User: The target is a peptidase M23 domain-containing protein from the Bacteroidota/Chlorobiota group.

Target sequence: MNHLNVPFDHKLLRWAAVVTFLLSGLFAGPARAQYGLNPTPDTLTQSVLIHPPIDATGEGLSLATSEHTYKPHLRLGDQLGRDFGVEKLQEDGIARPYTPGTRGKQNEDWYGWRRDVLAPFEATVVRVTEPDTTNQPGTMNREAQPGFIVFETDDASLVYAHVREIEVEKGDTVQPGDVVAKVGNNGNSRAPHVHIGAWTGEGSLGGSKTGGTPLQIQVDLYASERK

Starting minibinder sequence: MAEKIEAVRRILRRNRIPGLDDAAIDRALDRGDLRRVMEILAPYGVRLVVFDPDDPDDDDPDGYDLAARYVYLLIYPRR

Co-folded model of the target and the binder:
């Protein structure tokens, strides 16, 4: 097996890299050759600023983050979203998301699994859903209800998805950095991480954009240091 | 290359890094000098990871969905 250069965009599952040199060349799609990154439309410039959402304190730990590629039909909560995880710097100088030698087969192998999830800003909790099940890394369950929390301010709504052991309820108020949950792996998720999406207007999570506008998400990297 | 550079520019703008010399970052990016960008970011506890899915040495099958993109950030808490 040559290297599996098949990932497409934010919806792609991380390949469980058990596939080897068996079927080279026949499945190369043209979209993969272009990395699949779309620019964000000029009309989607508004943003929210959040506290770092996972407690990655610890020797060699880091908050890992990327952003979803823009797609015209993504719903509120997914559009302009960001994923967050935890990696640990190894002796070879490479940060990895799970303990070397385990191949990441269990959630417990992942450095992000069940780390504290931290409130994004001063907000009211307006929805909480506990996850139905927990996935094994490398699989997902698109039919299962993910764990999530929706936070609301006067100006914005924001979701934390794939969480577990949620410590807040609808109606609670939170301050930035409050522990609200643990990092999970549930629903449309292949590995321990937190997905975050934000929007403004009267739209709801998972709704069409006609009721709301997606927001860019910026992280205040030093928010914890200003206490 | 140009797509990779713009992905780096975009993700860096999604993080508030007080004191970062944005002009120096932009000049380095305009030259494609990612090593210089990484040097500028290092004092802020930020590491840039640039992934090339067409390079067999960059294939990381153990990573999760974050590694499927051109670039992601590693942010080391400063406490």
């Amino acid at each position: 097996m040559n290297h599996l250069n098949v990932p497409f965009d934010h919806k792609l599952l991380r390949w469980a890299a058990v596939v080897t040199f068996l079927l080279s060349g026949l499945f190369a799609g043209p979209a993969r050759a272009q990395y699949g990154l779309n620019p964000t439309p000029d009309t989607l410039t508004q943003s929210v600023l959040i506290h770092p959402p996972i407690d990655a304190t610890g020797e060699g730990l880091s908050l890992a983050t990327s952003e979803h590629t823009y797609k015209p039909h993504l719903r509120l909560g997914d559009q302009l979203g960001r994923d967050f995880g935890v990696e640990k710097l190894q002796e070879d100088g490479i940060a990895r998301p799970y303990t070397p030698g385990t191949r990441g087969k269990q959630n417990e192998d992942w450095y992000g699994w069940r780390r504290d999830v931290l409130a994004p800003f001063e907000a009211t909790v307006v929805r909480v859903t506990e996850p139905d099940t927990t996935n094994q890394p490398g699989t997902m369950n698109r039919e299962a209800q993910p764990g999530f929390i929706v936070f609301e301010t006067d100006d914005a709504s924001l979701v934390y998805a794939h969480v577990r052991e949620i410590e807040v309820e609808k109606g609670d108020t939170v301050q930035p950095g409050d522990v609200v949950a643990k990092v999970g792996n549930n629903g449309n998720s292949r590995a321990p991480h937190v997905h975050i999406g934000a929007w403004t207007g009267e739209g709801s999570l998972g709704g069409s954009k006609t009721g709301g506008t997606p927001l860019q998400i910026q992280v205040d990297l030093y928010a914890s240091e200003r206490k | 290359m140009a797509e990779k550079i713009e992905a780096v520019r975009r993700i860096l703008r999604r993080n508030r890094i007080p004191g970062l010399d944005d002009a120096a970052i932009d000049r380095a990016l305009d030259r494609g000098d990612l090593r210089r960008v990484m040097e500028i970011l290092a004092p802020y506890g930020v590491r840039l990871v640039v992934f090339d899915p067409d390079d067999p040495d960059d294939d990381d099958p153990d990573g999760y969905d974050l590694a499927a993109r051109y670039v992601y950030l590693l942010i080391y808490p400063r406490r």

All structures and binding outcomes here are computational predictions, and none has been measured.

What does Y70F do in the binder?

Advisor: Predicted binding is about the same, so the starting design remains the baseline. Binder loop residue Y70 rests against target Y35 and L37, whereas F70, lacking the hydroxyl, only grazes target G36. The binder shifts and loses some packing from its first helix, at no apparent cost.

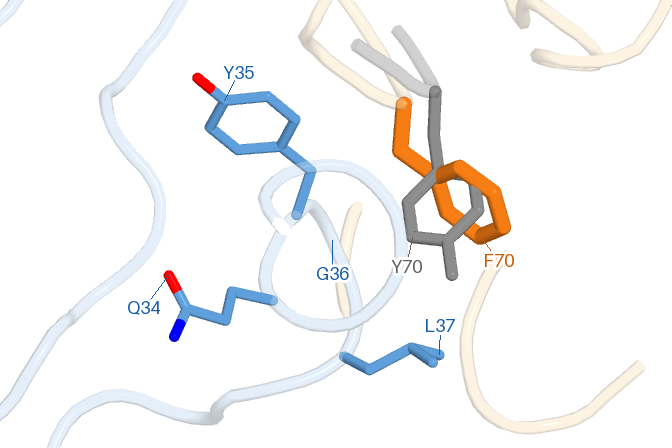
Y70F near target Y35, G36 and L37, with the old side chain in gray, the new one in orange and target residues in blue. These views use one predicted model apiece and draw its polar contacts as dashes; the text counts only contacts that most of the models share.

User: What about D54S?

Advisor: It is predicted to be harmless, but offers no gain and is not kept. Neither aspartate nor serine at this binder loop position makes steady contact with the target.

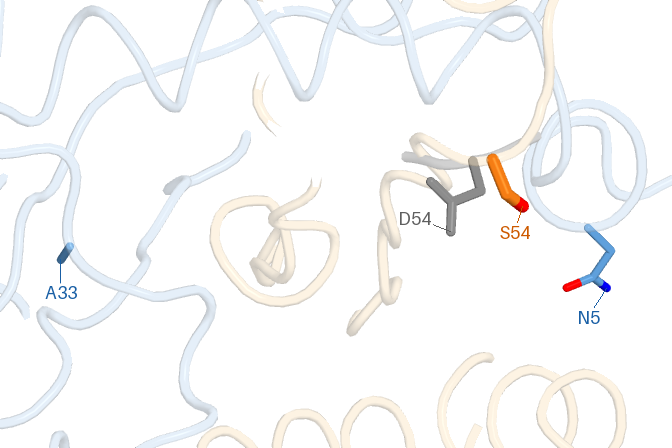
D54S with target N5 and A33.

User: How does Y44M+P61E+Y76W fare?

Advisor: The predicted effect is neutral, and the baseline stands. In the binder's third helix, M44 keeps the backbone hydrogen bond to target Y222, while binder loop residue E61 just brushes target H73. Binder W76 lies against target S62 as Y76 does, but trades packing on L61 for a hydrogen bond to the G60 backbone. Gains and losses could be cancelling out.

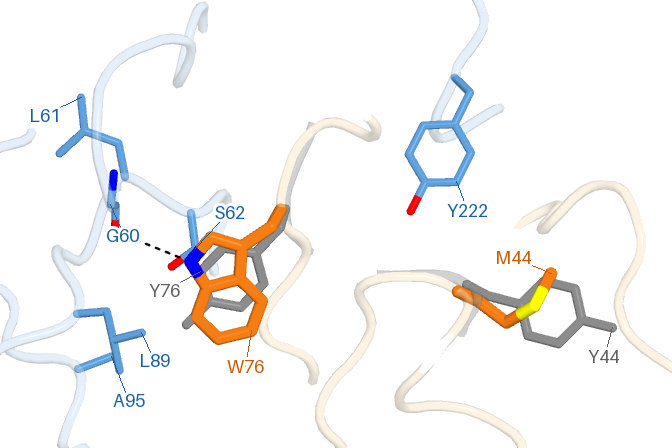
Y76W and Y44M with target G60, L61, S62 and Y222.

User: And Y76R alone?

Advisor: It is predicted to boost binding and becomes the baseline. In this loop, tyrosine packs against target L61 and S62, which arginine hardly reaches. The benefit may come from the accompanying shift in pose: binder R47 gains a hydrogen bond to the backbone of target G93, and binder Y72 now packs against and hydrogen-bonds to target E87.

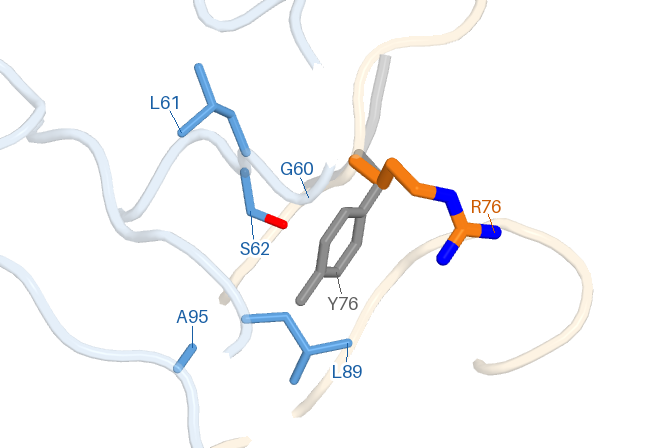
Y76R with target G60, L61 and S62.

User: What happens with L74N?

Advisor: Predicted binding is weaker, so leucine stays. On the binder's second strand, L74 sits against target S62, A64 and E87. Asparagine exchanges that packing for a hydrogen bond to E87, and the hydrogen bonds from binder R47 and Y72 disappear. A polar contact seems a poor replacement for leucine's nonpolar fit.

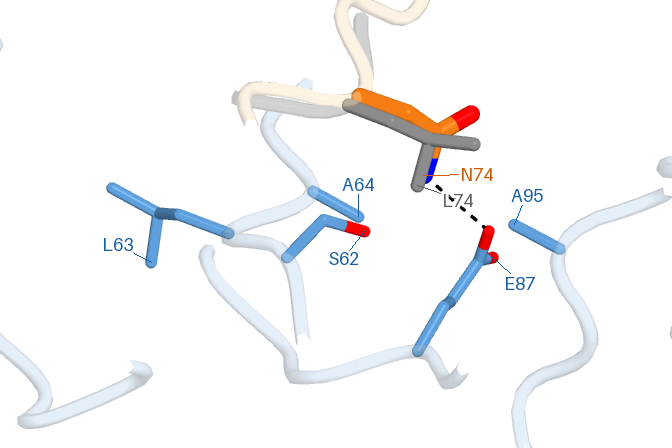
L74N with target S62, A64 and E87.

User: How does R78L compare?

Advisor: This candidate is disfavored by the calculation and is dropped. Near the binder's C-terminus, R78 lies against target Y222 and E225 and forms a salt bridge with the latter. Leucine preserves the packing and makes a backbone hydrogen bond to E225, but cannot pair with its charge, which probably explains the decline.

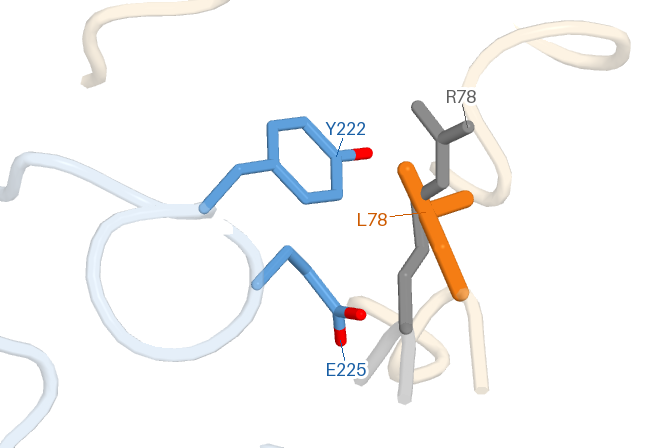
R78L with target Y222 and E225.

User: What is the effect of G32M?

Advisor: The predicted effect is negative, and glycine is retained. Neither residue touches the target consistently, so the contacts do not explain this. The binder loop may need glycine's backbone freedom.

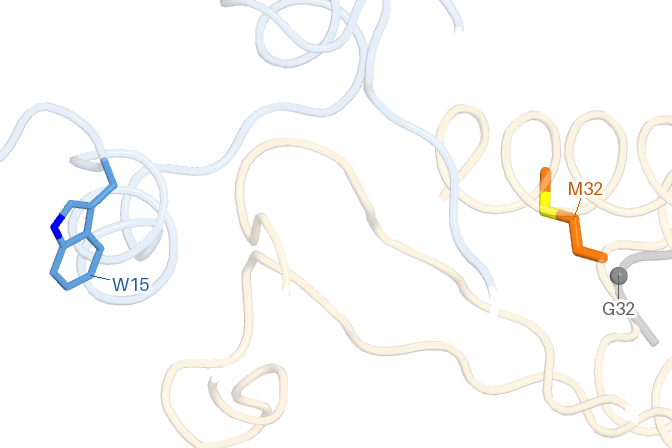
G32M with target W15.

User: And D55T?

Advisor: This substitution is predicted to be helpful and joins Y76R in the baseline. Binder loop residue D55 has no stable partner, but in the shifted pose T55 meets target L23. An uncharged side chain with a methyl group plausibly suits a leucine neighbor better than a carboxylate does.

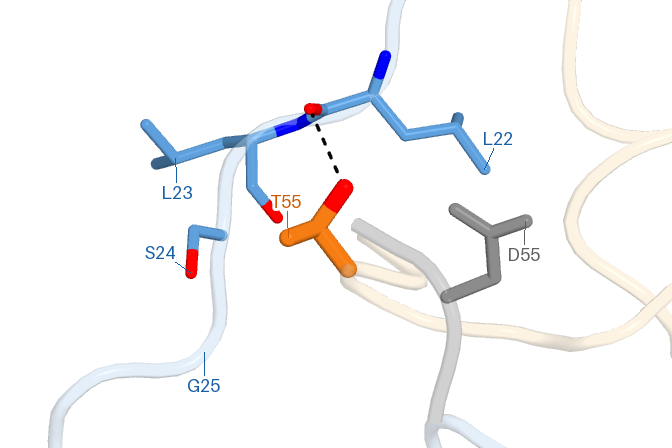
D55T near target L22, L23 and S24, with the old binder laid onto the new pose.

User: What does R76L do?

Advisor: It is predicted to diminish binding, so R76 stays. Leucine packs against target S62, which arginine only skims, yet neighboring binder P77 loses its contacts with target A56 and T57. Since tyrosine also packs more closely than arginine and fares worse, this position may matter more for how the binder sits than for its own packing.

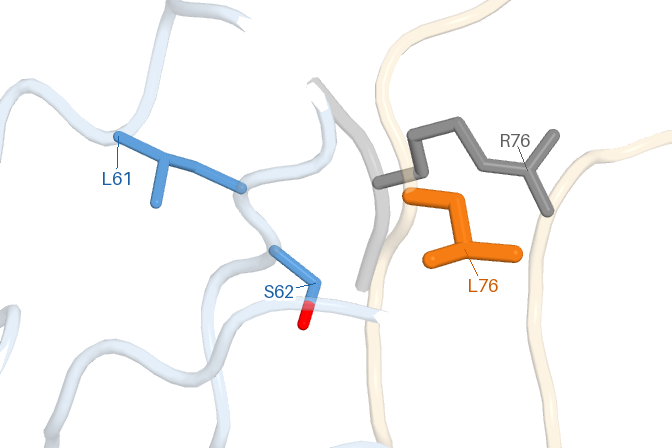
R76L with target L61 and S62.

User: How about L73F?

Advisor: Predicted binding is far weaker, and the candidate is set aside. L73, on the binder's second strand, pairs backbone to backbone with target T65. With phenylalanine, no reliable bound arrangement emerges. The ring may be too bulky for that pairing or for the binder's own fold.

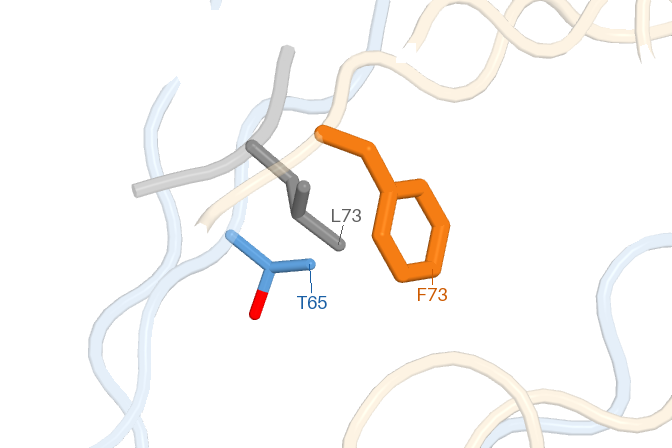
L73F with target T65.

User: What comes of R69V?

Advisor: It is strongly disfavored by the calculation, leaving the baseline unchanged. Binder loop residue R69 hydrogen-bonds to target S66 and forms a salt bridge with target D83. Valine's short nonpolar side chain can do neither and rests on target L37 instead. Binder R16 also loses contacts with target D220 and L221, suggesting that R69 helps position the wider interface.

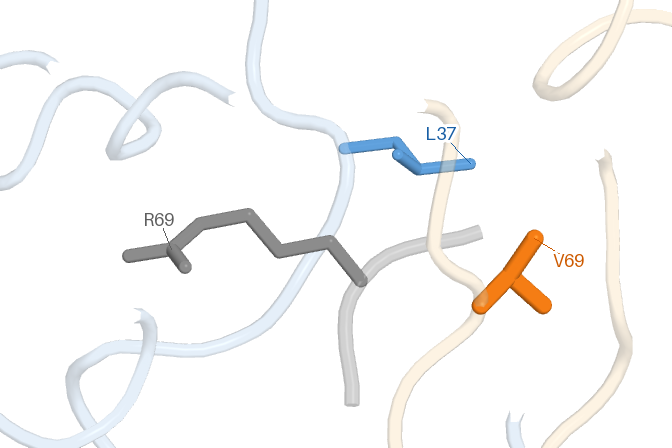
R69V near target L37, with the old binder laid onto the new pose.

User: What about D65P+Y72R+I75H?

Advisor: Predicted binding is stronger, and all three substitutions enter the baseline. Binder loop residue P65 packs against target D83 and H193, where D65 has no steady contact. On the second strand, R72 replaces tyrosine's hydrogen bond to target E87 with a salt bridge, giving up packing on target A64 and S66. Binder H75 keeps the backbone pairing with target L63 and the packing on L221, and also reaches Y222.

Nearby, binder Y64 gains contacts with target E87 and P97, and binder L66 with target A64. Removing a negative charge near D83 and adding a positive one beside E87 both make chemical sense, but no single substitution can be credited.

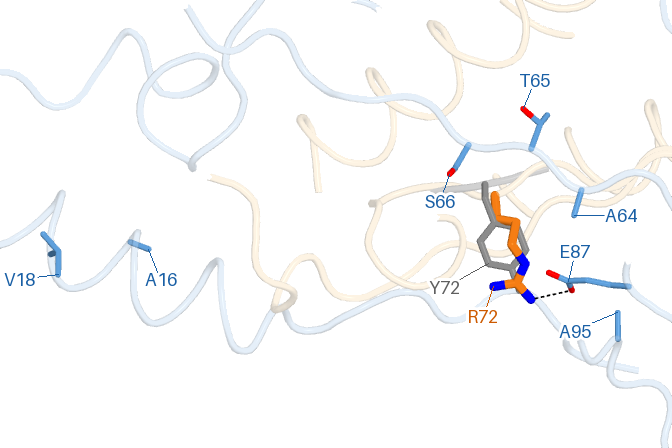
Y72R with target A64, S66 and E87.

User: How does D62F fare?

Advisor: Predicted binding hardly changes, so D62 stays. This binder loop aspartate only grazes target R190, while phenylalanine nestles among target Y98, R103, G104, W110, P137 and G138. Binder E3 meanwhile loses its packing on target L37. More contact at one position need not improve the whole complex.

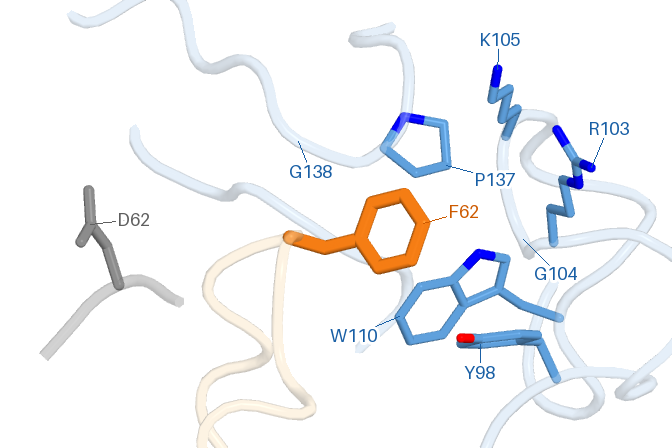
D62F near target Y98, R103, W110 and P137, with the old binder laid onto the new pose.

User: And I11W?

Advisor: It is predicted to be very harmful and is not kept. I11, in the binder's first helix, lightly touches target T65, S66 and E67. With tryptophan, the binder cannot be placed with confidence, perhaps because there is no room for so large a ring.

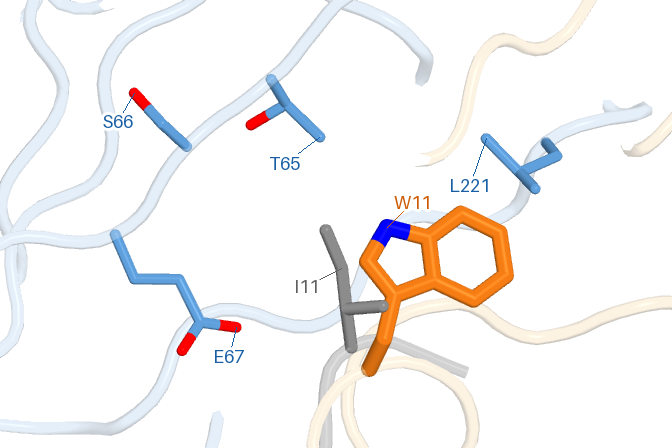
I11W with target T65, S66, E67 and L221.

User: What does L74F do?

Advisor: The predicted effect is strongly negative, so L74 remains. Phenylalanine keeps leucine's contacts with target A64 and E87 and adds S62 and A95. However, the pose shifts and binder L66 comes away from target A64, T65 and F84. The larger ring appears to gain its packing at a neighbor's expense.

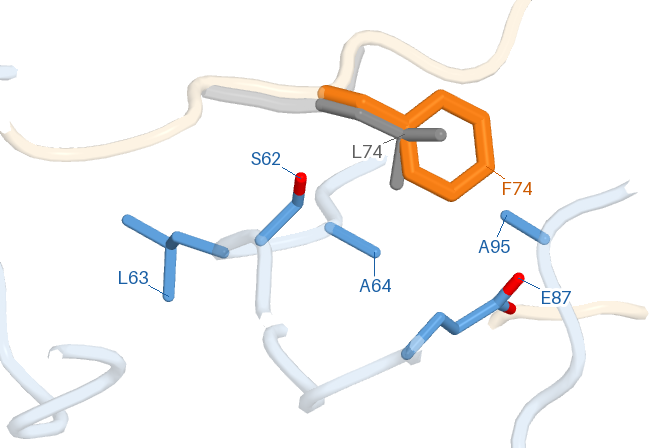
L74F with target S62, A64, E87 and A95.

User: How does D52E+Y70H+R72K compare?

Advisor: The calculation shows no real preference, and the baseline holds. Binder E52 loses the faint contact of D52 with target K11, and binder H70 swaps packing on target L37 for a hydrogen bond to the G36 backbone. Binder K72 preserves the salt bridge with target E87, suggesting that either positive side chain can serve, though lysine is not tested alone.

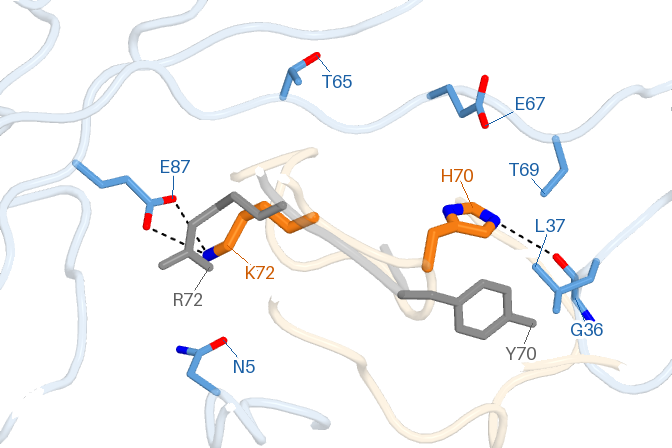
R72K and Y70H with target G36, L37 and E87.

User: What about E3L?

Advisor: The predicted effect is neutral, and it is not carried forward. In the binder's first helix, E3 lies against target L12 and L37, while leucine retains only L37. Binder R78 also loses its salt bridge with target E225, so that bridge may not be essential in every pose.

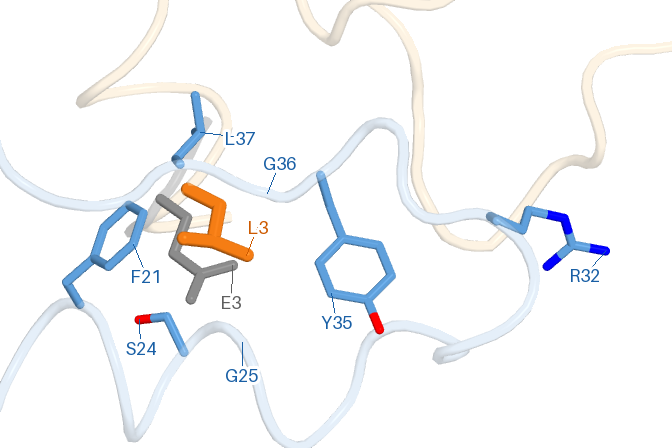
E3L with target Y35, G36 and L37.

User: What happens with R13Y+L48K+L74Y?

Advisor: This candidate is predicted to diminish binding sharply and is dropped. In the binder's first helix, Y13 keeps the backbone hydrogen bond to target Q218 and adds side-chain contacts with it. Position 48, on the first strand, has no steady target contact either way, though lysine could disturb the fold. Binder Y74 trades packing on target A64 and E87 for a hydrogen bond to E87 and contact with A95, while binder Y64 loses its hold on target E87 and P97. The L74F result makes the ring a suspect, but its contribution is not isolated here.

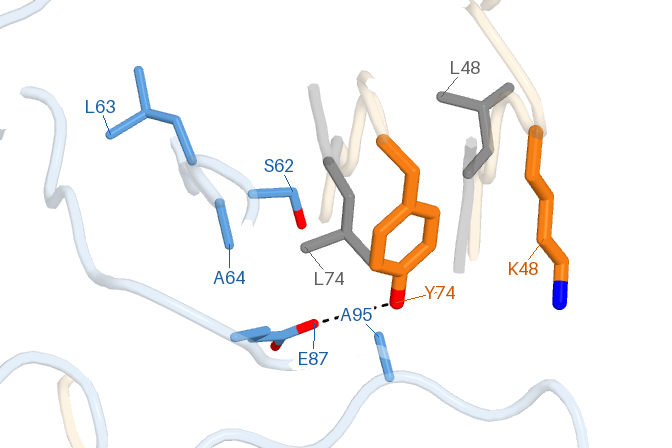
L74Y and L48K with target A64, E87 and A95.

User: Which design comes out best, and what does this target want from a binder?

Advisor: The best carries D55T+D65P+Y72R+I75H+Y76R. Its predicted binding is far stronger than the starting design's, and its interface is modelled with confidence.

Final sequence: MAEKIEAVRRILRRNRIPGLDDAAIDRALDRGDLRRVMEILAPYGVRLVVFDPDTPDDDDPDGYPLAARYVRLLHRPRR

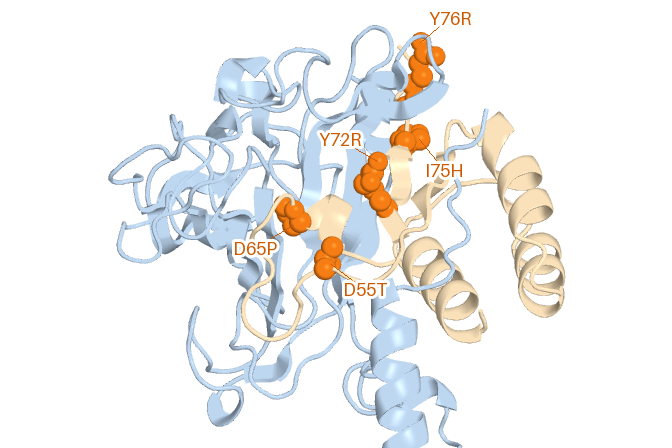
The final complex, with the target in pale blue, the binder in pale orange and side chains that differ from the start as orange spheres.

The predictions favor a binder strand whose residues 73 and 75 pair with the backbones of target T65 and L63, with leucine at 73 and 74. Binder R14 and R16 add backbone pairing with target V219, while binder I17, P18, Y44 and H75 cover target L221 and Y222. Binder P65 and L66 pack around target D83, although their individual importance is untested.

Around this core, the favored designs place positive side chains beside target glutamates: R10 and R14 at E67, arginine or probably lysine at position 72 beside E87, and R78 at E225. Arginine is also preferred at binder position 69, which finally contacts target S66 and the E67 backbone, and at 76, despite little direct contact. Threonine is favored over aspartate at 55, though its contact with target L23 does not persist in the final complex.

The calculations argue against large rings at binder positions 11, 73 and 74, asparagine at 74, methionine in place of G32, and aliphatic replacements for R69, R76 or R78. Added packing seems worthwhile only when the rest of the interface stays well seated.